Student: The target is the endoribonuclease MazF3: MRPIHIAQLDKARPVLILTREVVRPHLTNVTVAPITTTVRGLATEVPVDAVNGLNQPSVVSCDNTQTIPVCDLGRQIGYLLASQEPALAEAIGNAFDLDWVVA

The starting antibody Fv is: VH: QVQLVQSGAEVKKPGASVKVSCKAFGYTFTGYKMHWVRQAPGQGLEWVGWIRALDGKTNYAQKFQGRVTMTRDTSISTAYMELSRLRSDDTAVYYCARWDREYRSFGIWGQGTMVTVSS VL: DIQMTQSPSSVSASVGDRVTIACRASESIDEFLNWYQQRPGKAPQLLIYAASNLHSGVPSRFSGSGSGTDFTLTINSLQPEDFATYYCQQVLSPVLTFGGGTKLEIK

The two are predicted to dock like this:
Amino acid sequence: MRPIHIAQLDKARPVLILTREVVRPHLTNVTVAPITTTVRGLATEVPVDAVNGLNQPSVVSCDNTQTIPVCDLGRQIGYLLASQEPALAEAIGNAFDLDWVVA
Amino acid sequence: QVQLVQSGAEVKKPGASVKVSCKAFGYTFTGYKMHWVRQAPGQGLEWVGWIRALDGKTNYAQKFQGRVTMTRDTSISTAYMELSRLRSDDTAVYYCARWDREYRSFGIWGQGTMVTVSS
Amino acid sequence: DIQMTQSPSSVSASVGDRVTIACRASESIDEFLNWYQQRPGKAPQLLIYAASNLHSGVPSRFSGSGSGTDFTLTINSLQPEDFATYYCQQVLSPVLTFGGGTKLEIK
Repeated sequence: MRPIHIAQLDKARPVLILTREVVRPHLTNVTVAPITTTVRGLATEVPVDAVNGLNQPSVVSCDNTQTIPVCDLGRQIGYLLASQEPALAEAIGNAFDLDWVVA
Repeated sequence: QVQLVQSGAEVKKPGASVKVSCKAFGYTFTGYKMHWVRQAPGQGLEWVGWIRALDGKTNYAQKFQGRVTMTRDTSISTAYMELSRLRSDDTAVYYCARWDREYRSFGIWGQGTMVTVSS
Repeated sequence: DIQMTQSPSSVSASVGDRVTIACRASESIDEFLNWYQQRPGKAPQLLIYAASNLHSGVPSRFSGSGSGTDFTLTINSLQPEDFATYYCQQVLSPVLTFGGGTKLEIK
């Protein structure tokens, strides 16, 4: 399950870790998608809530992915569930206009 | 034990510069940001900025932009803050404080360095 | 910048009293608020992080509450060592700001 952390972006925000967990200990940077309570209903958003460790209904915003230094990554607050991974794959595909969608 | 030890008190004239040091002990210096916070006599705390020890990137409060320079020497685990064109209202205790990214807080502070600016 | 307003600016109390200190943010900072204690002539020390979590070694008579814009530090059963100045700090913004402080004095 992908971890969800607090991170320093434009302000402190929850983020979903996109970088693979097996390589993270070897890297000085990490790629994340911010989590926001501002829901726009886009195909690039993944709903998350208290089950994932958020205190309000929120969305993972795959349009706003960014790579940050590990020193800006804070404590873990939850996880994206394995059952939510297909929605993440679709949202990432839409955000980067990928031609192939996993069936 | 984790601690931050700062350089001694300084007395300066207006227009001069001061450079305060902060030596880190008991942790991996390059794993953290070092912040600087000042406190004028009888007043509250004012954030000055930070330096990222790994690569030396800095971020300064707008009030100090153009007058403050933060550096570090990773070989001796030491952070520095230099303030130029000093004026009397720069008289303060200057603290270094380690940013604890897990808790988003200052869990470890230096003892403070008094900088007095007088004619 | 996010302004942090503390009240009262000072309070007199006796050993054993319960004291409440307020901190208000100029905009929502969610739970991203810390409390520090500063004794005269000493560096500040972290008491509470993320609005309500006690820092390691902090006695349980301290507690923090609030989220959004309104926050409270409570000290139950004051001890002699608790007479100090208390500061709140927001850590939502990249530009960190402190409250003006609340001085707690022996009555």

Where do they meet?

Tutor: Mainly along target I6 to A12 and P69 to R75. H: and L: mark the antibody's heavy and light chains, each numbered sequentially; unprefixed residues are the target's. Every structure and binding effect here is computed, not measured.

Student: H:R101 touches C71 and hydrogen-bonds to the L73 backbone, while L:F32 rests on I6 and A12. Would H:R101L + L:F32K hold the target more firmly?

Tutor: No, far less firmly, by prediction. No reliable pose emerges. Lysine may suit that hydrophobic patch poorly, but either mutation could be responsible.

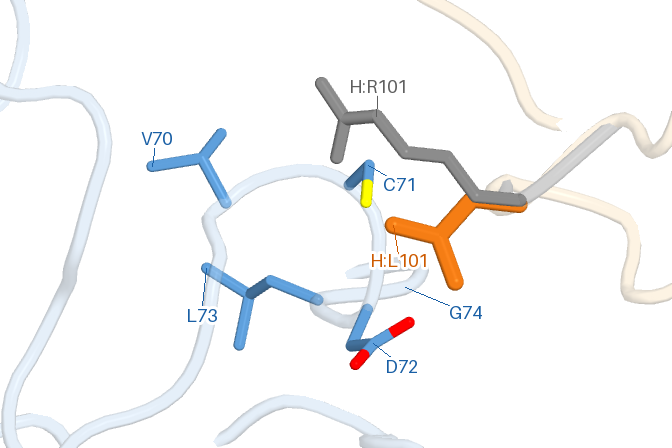
H:R101L overlaid on the earlier pose near C71 and L73, with the old side chain gray, the new orange and target residues blue. Here and below, any dashes link polar atoms that lie close in one sampled model; the discussion ignores those that don't recur across predictions.

Student: In CDR-L3, L:L92 touches K11 and pairs backbones with A12, while L:S93 grazes Q8. Would L:L92F + L:S93D outcompete the start?

Tutor: Yes, it is predicted to, and both mutations stay. L:F92 keeps those contacts, and L:D93 forms a salt bridge with K11, a plausible source of the gain.

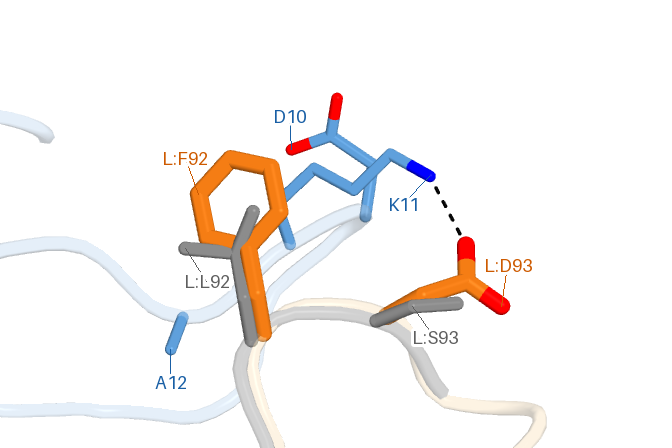
L:L92F + L:S93D beside D10, K11 and A12.

Student: H:K33, in CDR-H1, forms a salt bridge with D72. After H:K33F, is binding more or less avid?

Tutor: Apparently neither, as modelled, so lysine stays. Phenylalanine leans on C71, perhaps offsetting the lost bridge.

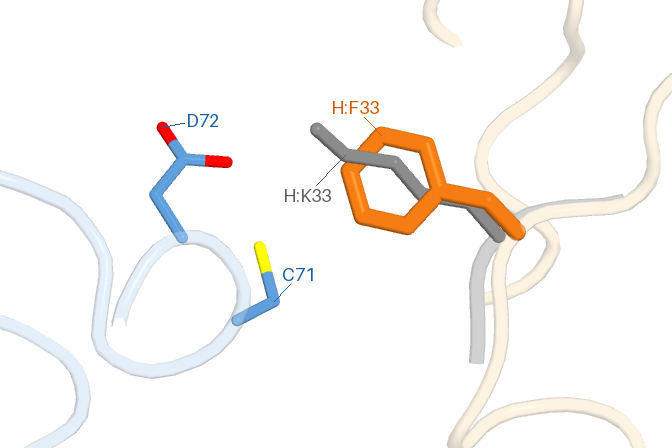
H:K33F beside C71 and D72.

Student: H:E102, in CDR-H3, lies against R75. Is H:E102R a gain-of-affinity mutation?

Tutor: No, predicted affinity falls sharply, with no dependable pose. Placing a positive charge beside R75 probably causes repulsion.

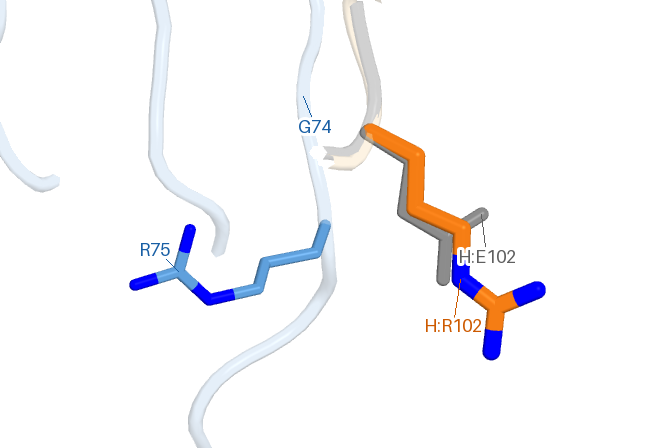
H:E102R overlaid on the earlier pose near G74 and R75.

Student: H:R101 now hydrogen-bonds to the V70 and L73 backbones and touches C71. If we swap in H:R101T, does the hold change?

Tutor: Yes, the computed hold weakens. Threonine bonds to the C71 backbone instead and touches C71, D72 and L73, so contacts alone don't explain the loss.

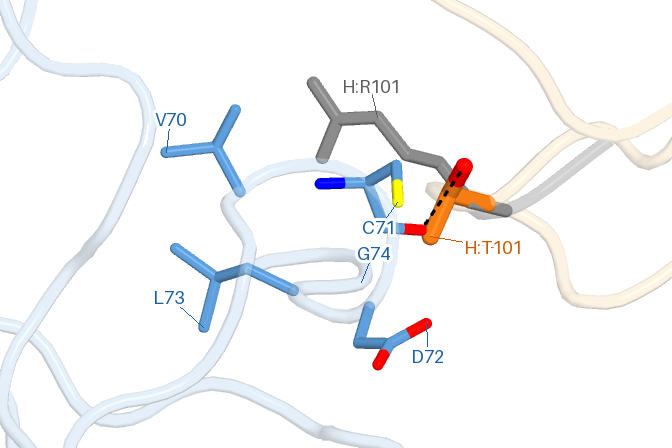
H:R101T beside V70 to G74.

Student: L:D30 has no lasting target contact, and L:F92 meets K11 and A12. Would L:D30E + L:F92L grip more firmly?

Tutor: No, less firmly, the prediction says. Leucine keeps those contacts, but the bridge from L:D93 to K11 disappears. Phenylalanine may help position its neighbour, though L:D30E could also matter.

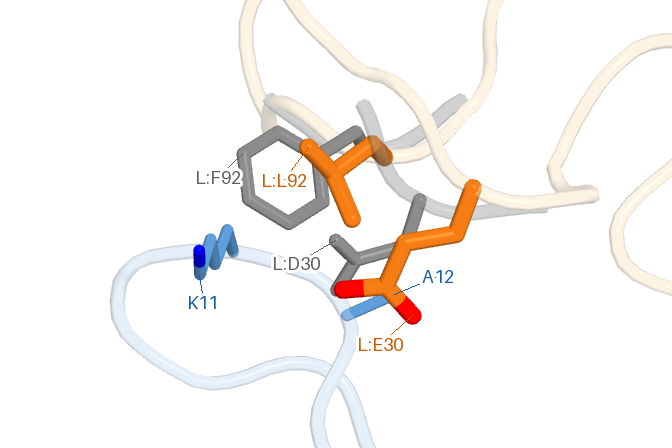
L:D30E + L:F92L, with K11 and A12.

Student: H:R52, in CDR-H2, touches P69 and C71, and L:P94 touches D10. Would H:R52H + L:P94T outcompete the best design so far?

Tutor: Yes, it is expected to, and both carry forward. Histidine keeps C71, threonine meets Q8, and L:F92 now also packs against A12. Removing proline may let CDR-L3 settle closer, but neither mutation is tested alone.

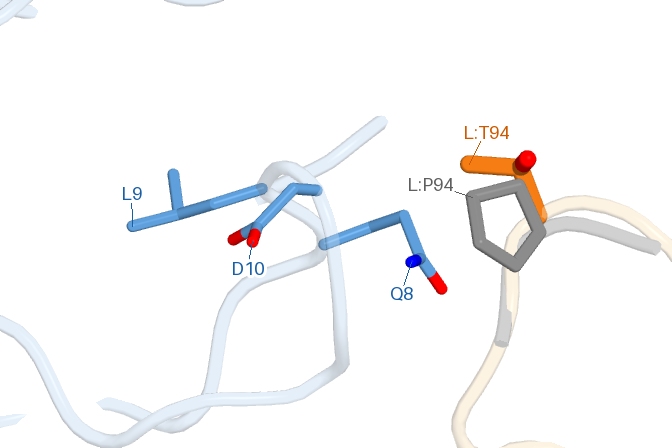
L:P94T beside Q8, L9 and D10.

Student: H:R101 still bonds to V70 and L73, and L:D93 pairs with K11. Does H:R101K + L:D93R bind more or less avidly?

Tutor: Less avidly, as modelled. Lysine keeps the V70 bond but loses L73, and CDR-L3 loses some packing against Q8 and A12. L:R93 puts positive charge beside K11, which probably contributes.

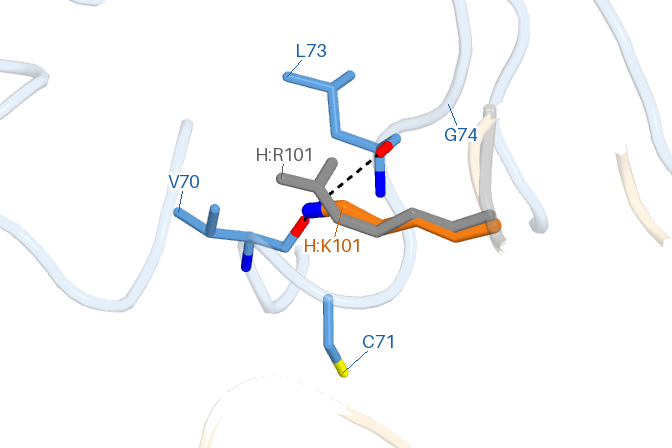
H:R101K beside V70, C71 and L73.

Student: With H:R101 on that backbone stretch and H:E102 against R75, does H:R101N + H:E102R gain affinity?

Tutor: No, computed affinity drops steeply, and the pose is uncertain. H:E102R does that alone, so this says little about asparagine.

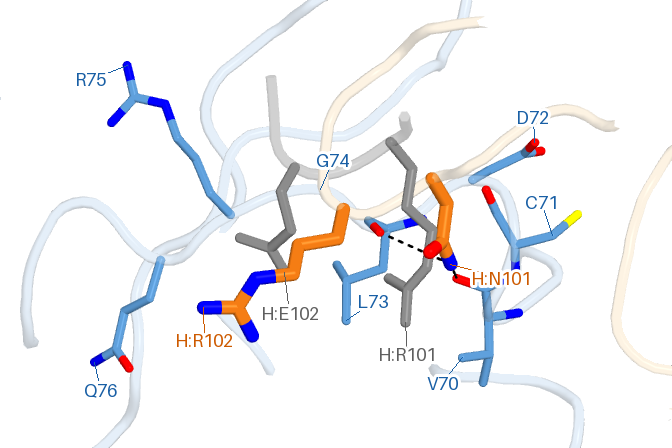
H:R101N + H:E102R, with V70 to Q76.

Student: L:F32, in CDR-L1, covers I6 and A12. L:F92 covers K11 and A12, its backbone bonding to Q8 and A12. Does swapping in L:F32W + L:F92W change the hold?

Tutor: Yes, the predicted hold is much weaker. Both tryptophans keep the packing partners, though the Q8 bond goes. That hardly explains so large a loss; perhaps the bigger rings crowd each other around A12.

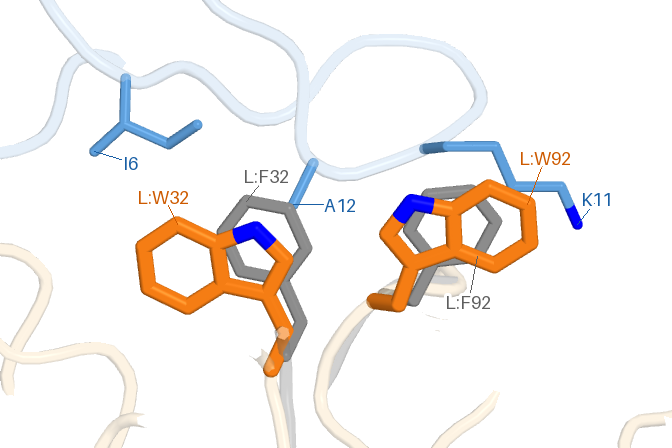
L:F32W + L:F92W beside I6, K11 and A12.

Student: H:R104, in CDR-H3, hydrogen-bonds to Q8, as does the L:F92 backbone. Would H:R104N + L:F92Y hold more firmly?

Tutor: No, less firmly in the model. Asparagine only brushes I6, Q8 and R75, probably too short to bond. Tyrosine loses the Q8 bond and A12 packing, so either mutation may be costly.

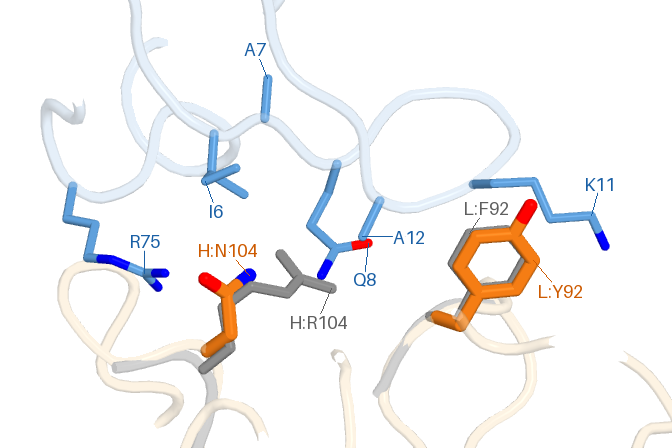
H:R104N + L:F92Y, with Q8, K11, A12 and R75.

Student: L:V91 skims Q8 and A12, next to L:F92 on K11 and A12. Would L:V91E + L:F92L outcompete the best design so far?

Tutor: No, this mutant is expected to lose. Glutamate approaches R75 without forming a salt bridge, leucine gives up the Q8 bond and A12 packing, and H:R104 sits near the like-charged R75. Any of these could hurt.

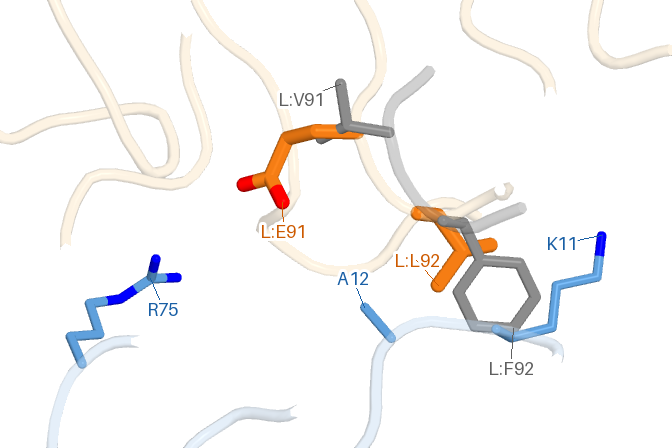
L:V91E + L:F92L, with K11, A12 and R75.

Student: H:R104M alone replaces the arginine that bonds to Q8. Is binding more or less avid?

Tutor: Less avid, by prediction. Methionine touches Q8 without the hydrogen bond, and L:T94 slips off Q8. That suggests the polar tip of arginine matters as well as its length.

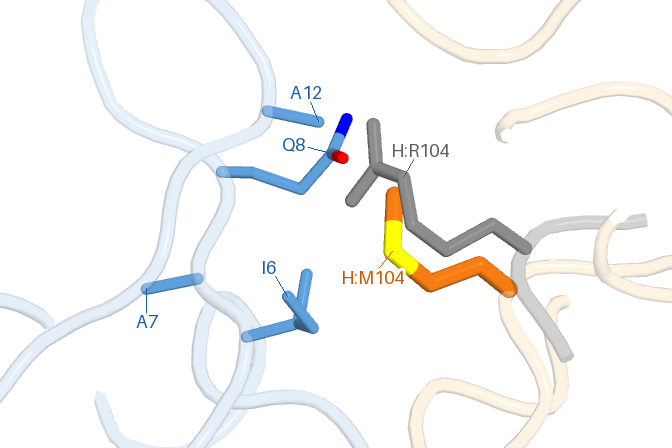
H:R104M beside I6, Q8 and A12.

Student: Starting from H:R104 on Q8 and L:F32 on I6 and A12, does H:R104L + L:F32M improve affinity?

Tutor: No, predicted affinity is far lower, with no trustworthy pose. Losing a hydrogen bond and an aromatic ring together may undermine this side of the interface.

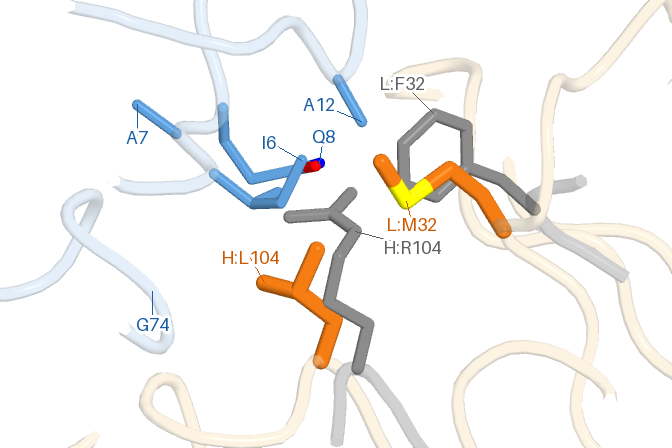
H:R104L + L:F32M, with I6, Q8 and A12.

Student: L:F92 lies against K11 and A12, and L:D93 bridges to K11. If we swap in L:F92M + L:D93N, is the hold any different?

Tutor: Yes, it loosens in the model. Methionine keeps the backbone bonds but loses A12 packing, and neutral asparagine only grazes Q8, D10 and K11. The missing salt bridge is a likely contributor.

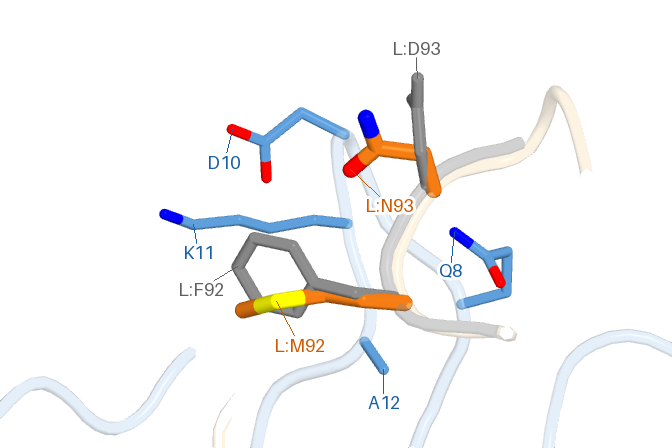
L:F92M + L:D93N beside Q8, D10, K11 and A12.

Student: H:R101 bonds to the V70 and L73 backbones and touches C71. Would H:R101P hold more firmly?

Tutor: Yes, more firmly, as predicted, and it is kept. Proline only skims C71 and L73 to R75. Elsewhere, H:L54 gains packing against T28 and H:R104 against A12, while L:F92 loses its A12 packing. Since threonine fares worse here, proline's rigid ring may be setting a favorable CDR-H3 shape.

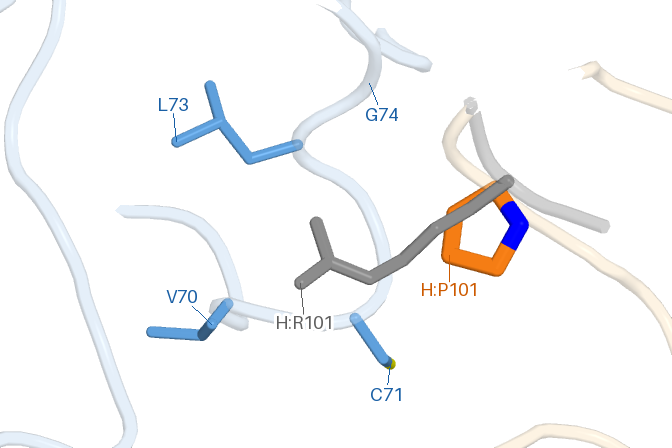
H:R101P beside V70, C71, L73 and G74.

Student: Which design is best overall?

Tutor: The one carrying H:R52H + H:R101P + L:L92F + L:S93D + L:P94T. Its interface is confidently modelled, and it is predicted to bind far better than the start: VH: QVQLVQSGAEVKKPGASVKVSCKAFGYTFTGYKMHWVRQAPGQGLEWVGWIHALDGKTNYAQKFQGRVTMTRDTSISTAYMELSRLRSDDTAVYYCARWDPEYRSFGIWGQGTMVTVSS VL: DIQMTQSPSSVSASVGDRVTIACRASESIDEFLNWYQQRPGKAPQLLIYAASNLHSGVPSRFSGSGSGTDFTLTINSLQPEDFATYYCQQVFDTVLTFGGGTKLEIK

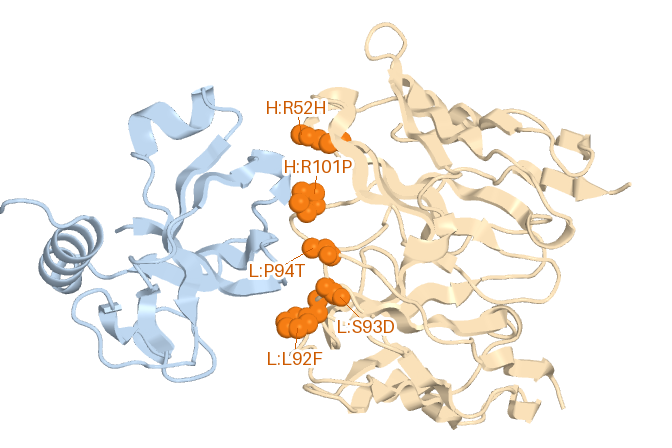
The final complex, with the target pale blue, the binder pale orange and side chains changed from the start as orange spheres.

Student: So what does this target want from a binder?

Tutor: The predictions favor acids facing its basic residues, L:D93 at K11 and H:E102 at R75, and a long hydrogen-bond donor, H:R104, at Q8. They favor phenylalanine at L:32, over I6 and A12, and at L:92, against K11, although those positions only change alongside others. The same caveat covers H:H52 and L:T94. Proline suits H:101, apparently for shape, while H:33 accepts either lysine pairing with D72 or phenylalanine against C71. They argue against positive charge beside K11 or R75, giving up the bond from H:R104 to Q8, and enlarging both light-chain rings to tryptophan.